The binder covers a broad surface of a peptidyl-arginine deiminase family protein from Phocaeicola sp., taking in a helix near the target's N terminus, the loop before it, and neighbouring strands and loops. It is a 65-residue minibinder with two helices and a loop at each end. All structures here are computed models of the complex, and all binding outcomes are predictions drawn from them, not measurements.

Target sequence: MQLTWPHAETDWAYMLEEVTACYLRLAYEIAIREPLLIVAPGTESVRKLLEEKLPQRATQNIRYFSCPTNDTWARDHAFLTVVNQEGNELLDFTFNGWGGKFEASLDNAINARLKDTLHGKYVDCLDFILEGGSVETDGKGTLLTTAECLLNPNRNPQFDRAHIEVLLGERLGLHLFPLVGTWLFGR

Starting binder: RRRDRSLRALSAENFKILQKIIEDEMKDIFKKNGDLTPDERRRAVEMFKKLAHDVGGNPDAARAI

Predicted starting complex, target first:
């Protein structure tokens, strides 16, 4: 799992101490259960904090990657991971800050910088804007998303509904089950 | 060979644990800082909603706005 750590230039700046304490607890609970990747512009202070506060059984599962970041929306800009018989595919979709509401150029570049440090095949999907937070999945081959978000002119005005359905079905390896205002993808 | 693909998701158990941590931290901040203005409380609630969204094991498609 990935966390993009809060810092003074993120939207968390006004509550940085409080949110950092919350992220410390989240890092503990994630890292004792699964591998954790922490992304931040400067990782040395984060590593020192975590090594000071957390037991080795947690910190042994934590990896750090230093690169510039705009904010902490890891779920929205991080890879969508497709698991298949041949291994993991790491799909890098464009994150534009929900149609340019927020500066996202640094966050959008994280995945390409990470690609050689992760297990799996990097798949360039930057021709399509998709926030990971707009996707619901059961991890068992079913995915839900909304037509309202994906058809918004501030996302992919170059693609119509039919193109988006084909593109997502092919890239995610799922069949589309069209619903009113909702797309359901499944096996 | 076929393309058997599925998105990886955080487990439902992990999601519940992380959501509970976020709720408990929010409650503790409000207890510790009982003098928060209405604007400060609203900003704090928004902060914890963003954090809950970021750690979601079951994605909420309505939260992207």
């Amino acid at each position: 799992m990935q966390l993009t750590w809060p810092h003074a230039e993120t939207d968390w700046a006004y509550m940085l101490e409080e949110v950092t304490a919350c992220y410390l607890r989240l890092a503990y609970e994630i890292a004792i259960r699964e591998p954790l990747l922490i992304v931040a512009p400067g990782t040395e202070s984060v590593r020192k904090l975590l090594e000071e506060k957390l037991p080795q059984r947690a910190t042994q599962n934590i990896r750090y990657f230093s690169c510039p970041t705009n904010d902490t929306w890891a779920r929205d800009h991080a890879f969508l991971t497709v698991v298949n018989q041949e291994g993991n595919e790491l799909l890098d979709f464009t994150f534009n800050g929900w149609g340019g509401k927020f500066e996202a150029s640094l966050d959008n570049a994280i995945n390409a910088r990470l690609k050689d440090t992760l297990h799996g095949k990097y798949v360039d999907c930057l021709d399509f804007i998709l926030e990971g937070g707009s996707v619901e999945t059961d991890g068992k081959g079913t995915l839900l998303t909304t037509a309202e978000c994906l058809l918004n002119p501030n996302r992919n005005p170059q693609f119509d509904r039919a193109h988006i359905e084909v593109l997502l079905g092919e890239r995610l390896g799922l069949h589309l089950f069209p619903l009113v205002g909702t797309w359901l993808f499944g096996r | 060979r076929r393309r058997d693909r599925s998105l990886r998701a955080l487990s439902a158990e992990n999601f519940k644990i992380l959501q509970k941590i976020i709720e408990d931290e929010m409650k503790d901040i409000f207890k510790k800082n009982g003098d928060l203005t209405p604007d400060e409380r609203r900003r704090a609630v928004e902060m914890f909603k963003k954090l809950a969204h970021d750690v979601g094991g079951n994605p909420d498609a309505a939260r992207a706005i």

## Round 1: L51M

Upon L51M, the complex is predicted to form about as readily as before. In the binder's second helix, leucine and methionine both pack against target W12, C22, Y23 and L26, so this hydrophobic patch seems to accept either shape. The starting design stays.

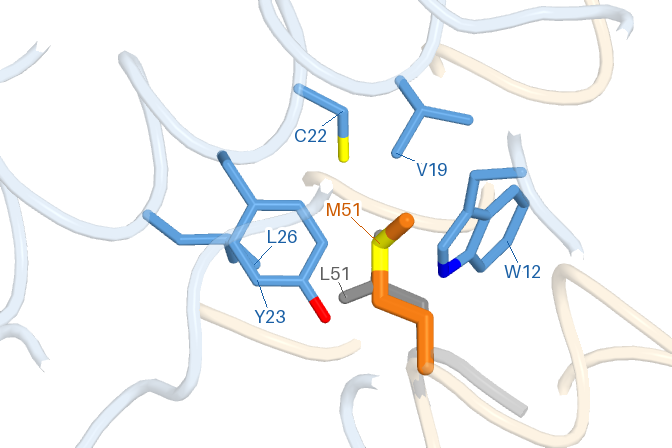
L51M with the old side chain in gray, the new one in orange, and target W12, C22, Y23 and L26 in blue. Here and below, any dashes link polar atoms that lie close in one sampled model; the description keeps to bonds found in a majority of the models.

## Round 2: S6W and M47W

The predicted interaction between the target and the S6W/M47W variant is essentially unaffected. In the binder's N-terminal loop, W6 keeps serine's backbone hydrogen bond to target V83, packs against that residue and adds contacts with G139. In the second helix, W47 touches target W12, M15 and V19 as methionine does, and also reaches C22. The extra bulk brings no net gain, and neither mutation is kept.

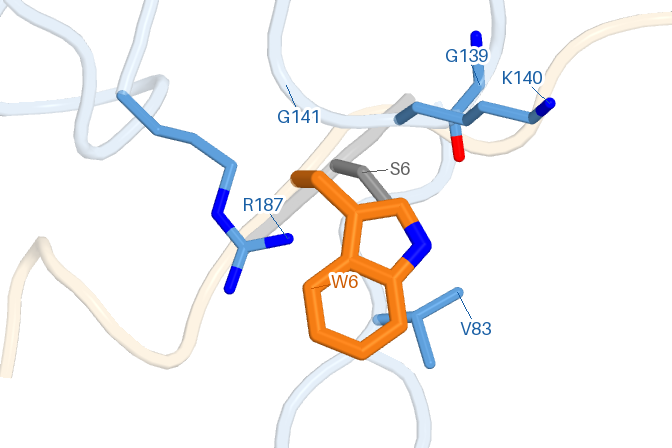
S6W near target V83, G139 and K140.

## Round 3: M47Q

Under M47Q, predicted affinity goes up sharply. Glutamine gives up methionine's packing on target M15 and V19, stays against W12 and hydrogen-bonds to Y14 and to both the side chain and backbone of D11. The pose shifts: binder R43 gains a salt bridge to target D11, and binder L36 and E40 settle against Y14, while binder H53 loses target D76. The amide probably helps by satisfying polar groups that a hydrophobic side chain cannot. This becomes the best design so far.

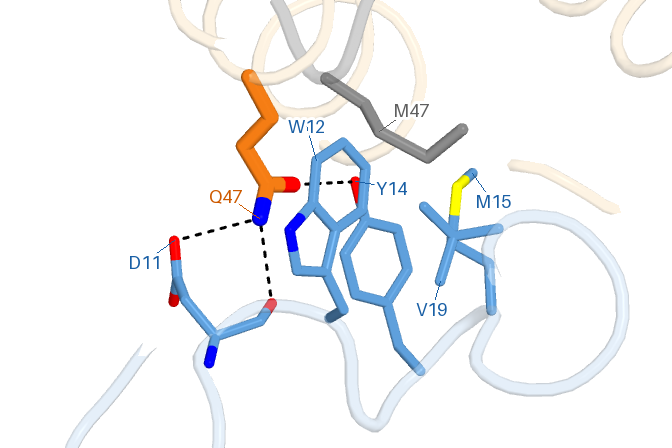
M47Q among target D11, W12, Y14, M15 and V19.

## Round 4: S6R and I65L

The predicted effect of S6R with I65L on affinity is beneficial. Binder R6 simply retains the backbone hydrogen bond to target V83. At the binder's C terminus, leucine packs on target L37 and L118, whereas isoleucine lies against T142. This more hydrophobic setting may help anchor the tail, though neither mutation is tested alone. Both are carried forward.

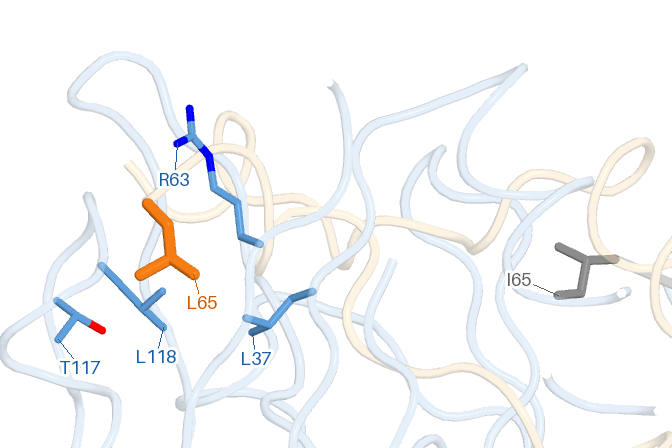
I65L near target L37, R63, T117 and L118, with the old binder laid onto the new pose.

## Round 5: L18A, I29T and A44S

Together, L18A, I29T and A44S greatly reduce predicted affinity. In the binder's first helix, L18 rests on target M1, L26 and I30, but alanine only grazes L26. T29 retains isoleucine's contacts with target M15 and E18. In the second helix, S44 adds a hydrogen bond to target Y14, while binder Q47 loses its own bond to that residue. Both the lost hydrophobic packing and the rearranged bonding could contribute. All three mutations are dropped.

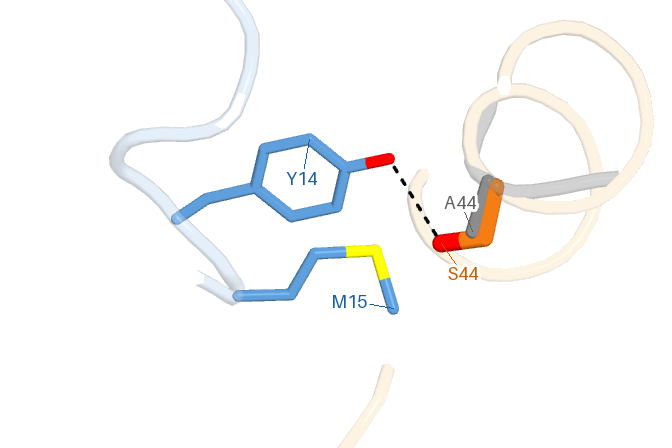
A44S beside target Y14 and M15.

## Round 6: V55I

With V55I, the modelled complex forms about as readily. Valine, in the binder's second helix, packs on target Y23, and the larger isoleucine also reaches L3 and L26. There appears to be room for another carbon but little reward for it, so valine stays.

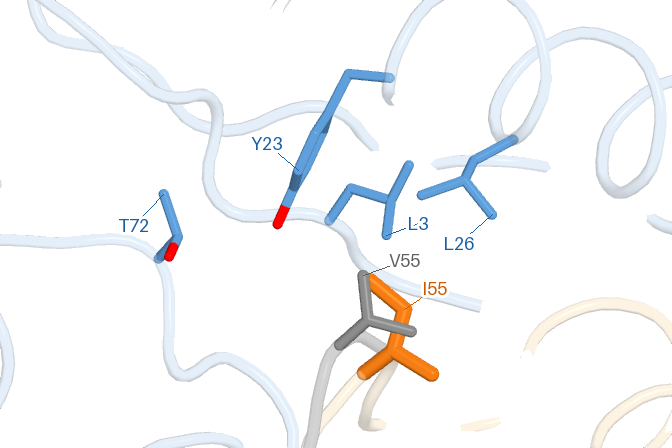
V55I near target L3, Y23 and L26.

## Round 7: L7I

The predicted interaction between the target and the L7I variant suffers. In the binder's N-terminal loop, isoleucine keeps target T137 but exchanges L80 for V82, L143 and L172. Branching next to the backbone may fit this site less well, though the contacts alone do not explain the decline. Leucine is retained.

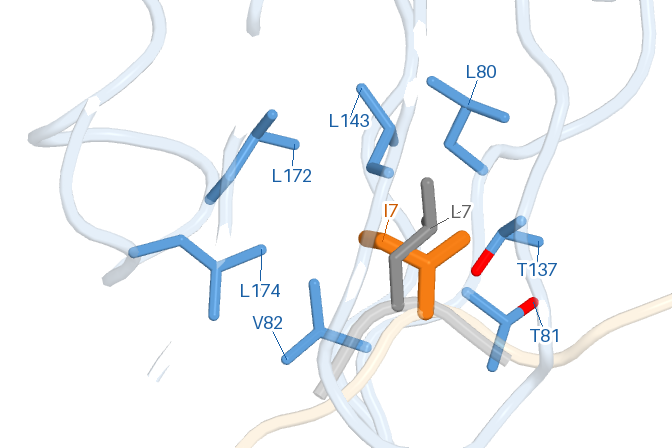
L7I among target L80, V82, T137, L143 and L172.

## Round 8: N14L, I21A and P59N

Under N14L, I21A and P59N, predicted affinity goes up. In the binder's first helix, L14 replaces a hydrogen bond to target E34 with packing, and A21 keeps target R25 while giving up L26 and E29. In the C-terminal loop, proline only brushes target M1 and E34, whereas asparagine rests on Q2. Binder H53 and D54 also gain contacts with target R75. The binder may be seating better overall, but no single mutation can be credited. All three enter the best design so far.

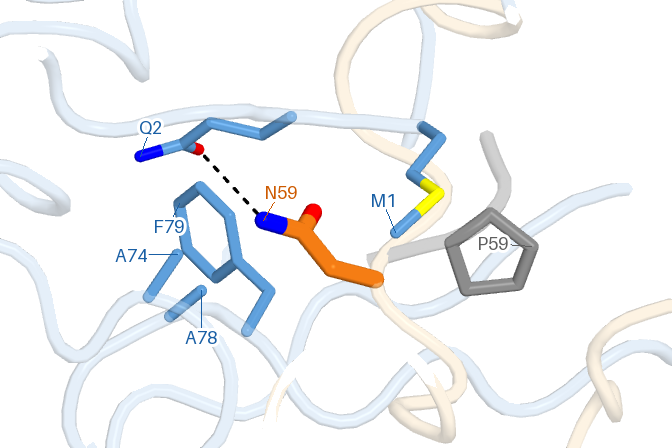
P59N near target M1 and Q2.

## Round 9: L14F and F48M

The expected effect of L14F with F48M on affinity is strongly detrimental. In the binder's first helix, F14 extends beyond target E34 to M1, I30 and R33. In the second, M48 keeps target M15 but loses phenylalanine's packing on W12 and C22. Binder N33, L36 and L51 lose contacts too. Removing one ring may leave a gap, or adding the other may displace the helices. Neither mutation is kept.

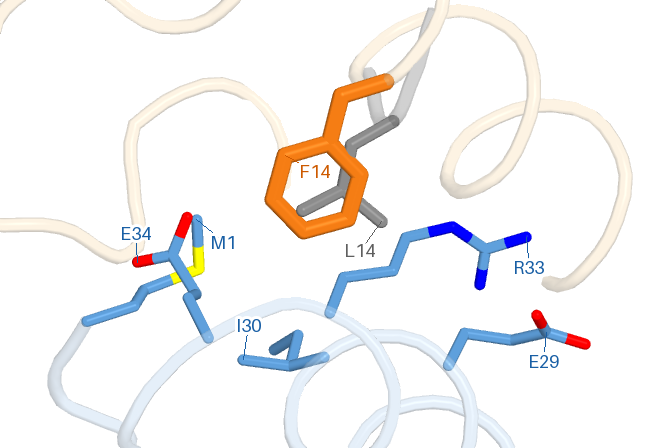
L14F against target M1, I30, R33 and E34.

## Round 10: L18E

The L18E substitution markedly reduces predicted affinity. In the binder's first helix, glutamate touches the same target M1, L26 and I30 as leucine, but places a charge among hydrophobic side chains, probably at a high cost in lost hydration. Binder H53 also loses contacts with target R75. Taken with the alanine variant, this suggests that the position needs both bulk and nonpolar character. Leucine stays.

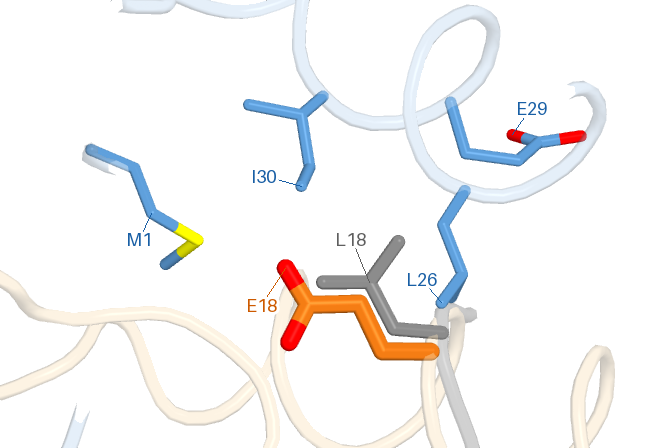
L18E against target M1, L26 and I30.

## Round 11: R2Q, L7M and I17Q

Upon R2Q, L7M and I17Q, the complex is expected to form about as readily. In the binder's N-terminal loop, Q2 loses most of arginine's contact with target G173. M7 keeps target L80, T137 and L143, trading V82 for V135. Unlike isoleucine, methionine has no branch beside the backbone, which may be why it seems tolerated. In the first helix, Q17 lies on target E29 and R33 just as I17 does. None is carried forward.

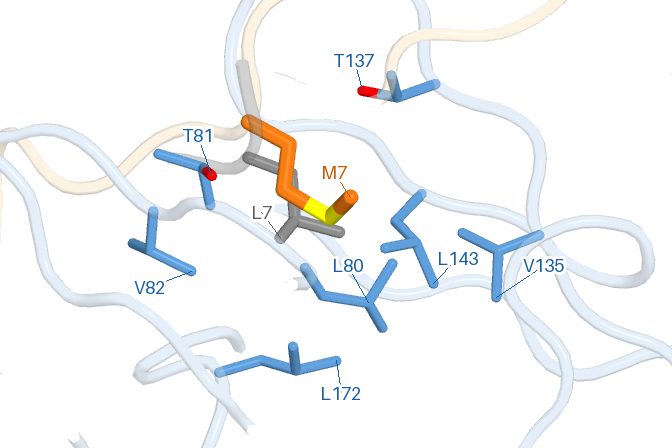
L7M among target L80, V82, V135, T137 and L143.

## Round 12: D4E

The modelled interaction between the target and the D4E variant is largely unaffected. Aspartate, in the binder's N-terminal loop, hydrogen-bonds to target Q85, while the longer glutamate only skims V83, N84 and Q85. That bond apparently contributes little. Aspartate stays.

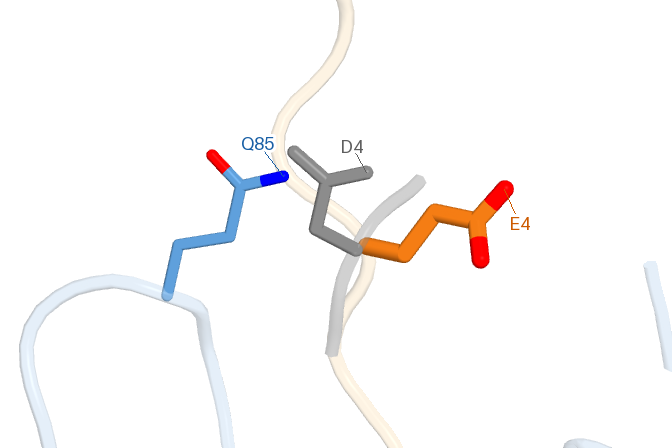
D4E beside target Q85.

## Round 13: R43G and Q47L

Under R43G and Q47L, predicted affinity goes down steeply. Both sit in the binder's second helix. Glycine loses arginine's salt bridge and hydrogen bond to target D11, and may loosen the helix. Leucine returns to the target W12, M15 and V19 contacts seen with methionine, abandoning the hydrogen bonds to D11 and Y14. The result fits the value of a polar network here, though the two losses cannot be separated. Both mutations are dropped.

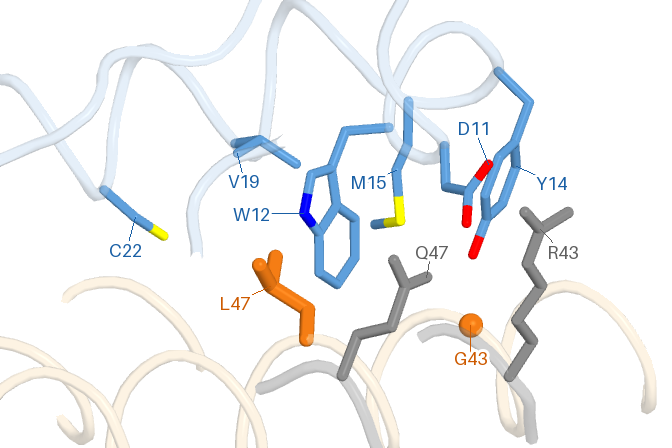
Q47L and R43G near target D11, W12, Y14, M15 and V19.

## Round 14: I22M, I29R and N59T

The computed effect of I22M, I29R and N59T on affinity is detrimental. In the binder's first helix, M22 packs on target L26 as isoleucine does. R29 keeps target E18, without forming a salt bridge, and loses M15. In the C-terminal loop, T59 leaves target Q2 and only grazes M1. Thinner packing at positions 29 and 59 is a plausible cause. The best design so far is unchanged.

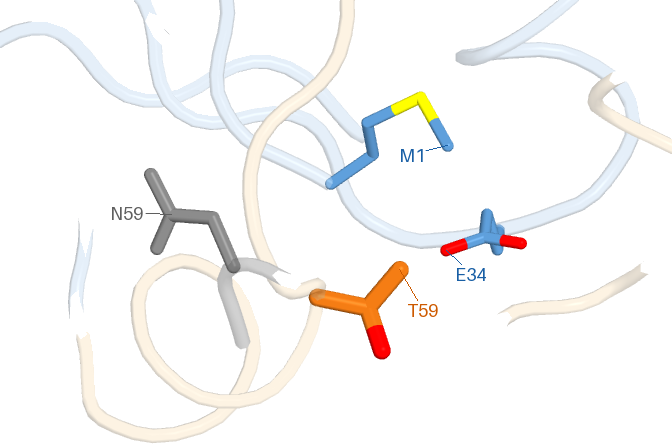
N59T near target M1 and E34, with the old binder laid onto the new pose.

## Round 15: R5H, A21D and H53Q

Combined, R5H, A21D and H53Q reduce predicted affinity. In the binder's N-terminal loop, H5 loses arginine's salt bridge to target E89 and its hydrogen bonds to the backbone of R171 and L172. In the first helix, D21 gains a salt bridge to target R25 but sits near the like charge of E29. In the second, Q53 keeps a backbone hydrogen bond to target R75 but loses histidine's side-chain bonds to R75, G133 and E136. The lost polar contacts probably outweigh the new one, and none of these mutations is kept.

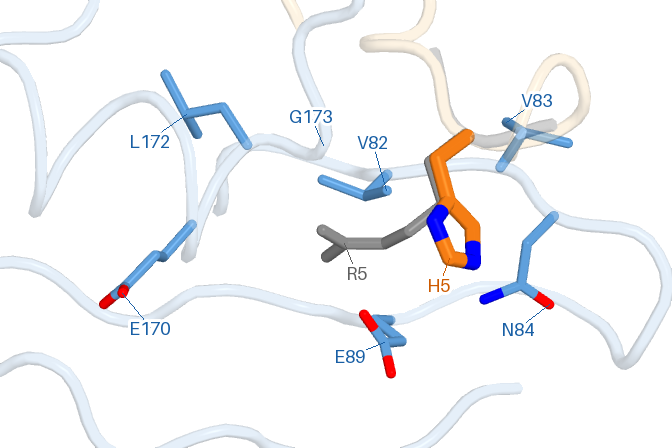
R5H near target V82, N84, E89, L172 and G173.

## The resulting design

The best design overall comes from round 8 and carries S6R, N14L, I21A, M47Q, P59N and I65L. It is predicted to bind far better than the starting design, with a confidently modelled interface.

Final binder: RRRDRRLRALSAELFKILQKAIEDEMKDIFKKNGDLTPDERRRAVEQFKKLAHDVGGNNDAARAL

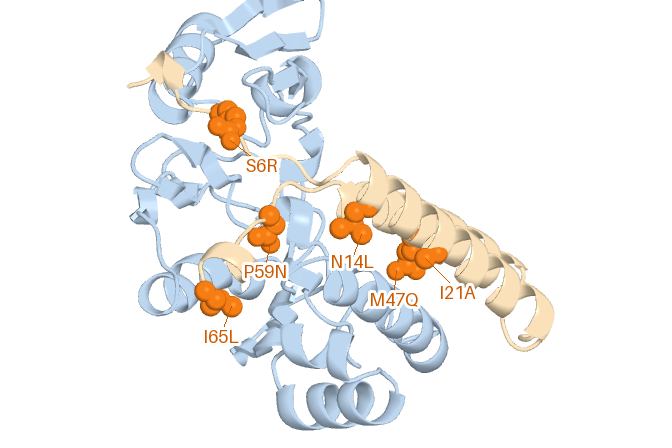
The whole final complex, with the target in pale blue, the binder in pale orange and side chains that differ from the start as orange spheres.

## What the target wants

The predictions favor polar partners for target D11 and Y14, above all glutamine at binder position 47, supported by R43. Against target M1, L26 and I30, they favor a sizeable hydrophobic side chain such as leucine at position 18. These two sites have the clearest evidence from single mutations. Position 7 favors leucine or perhaps methionine, and position 51 accepts either.

Combined mutations give weaker support for keeping binder F48 against target W12 and C22, R5 beside E89, H53 beside R75 and E136, and L65 against L37 and L118.

The predictions argue against charge at position 18, isoleucine at position 7 and replacing Q47 with a hydrophobic residue. Added bulk alone, as in V55I or the two tryptophans, brings no predicted gain.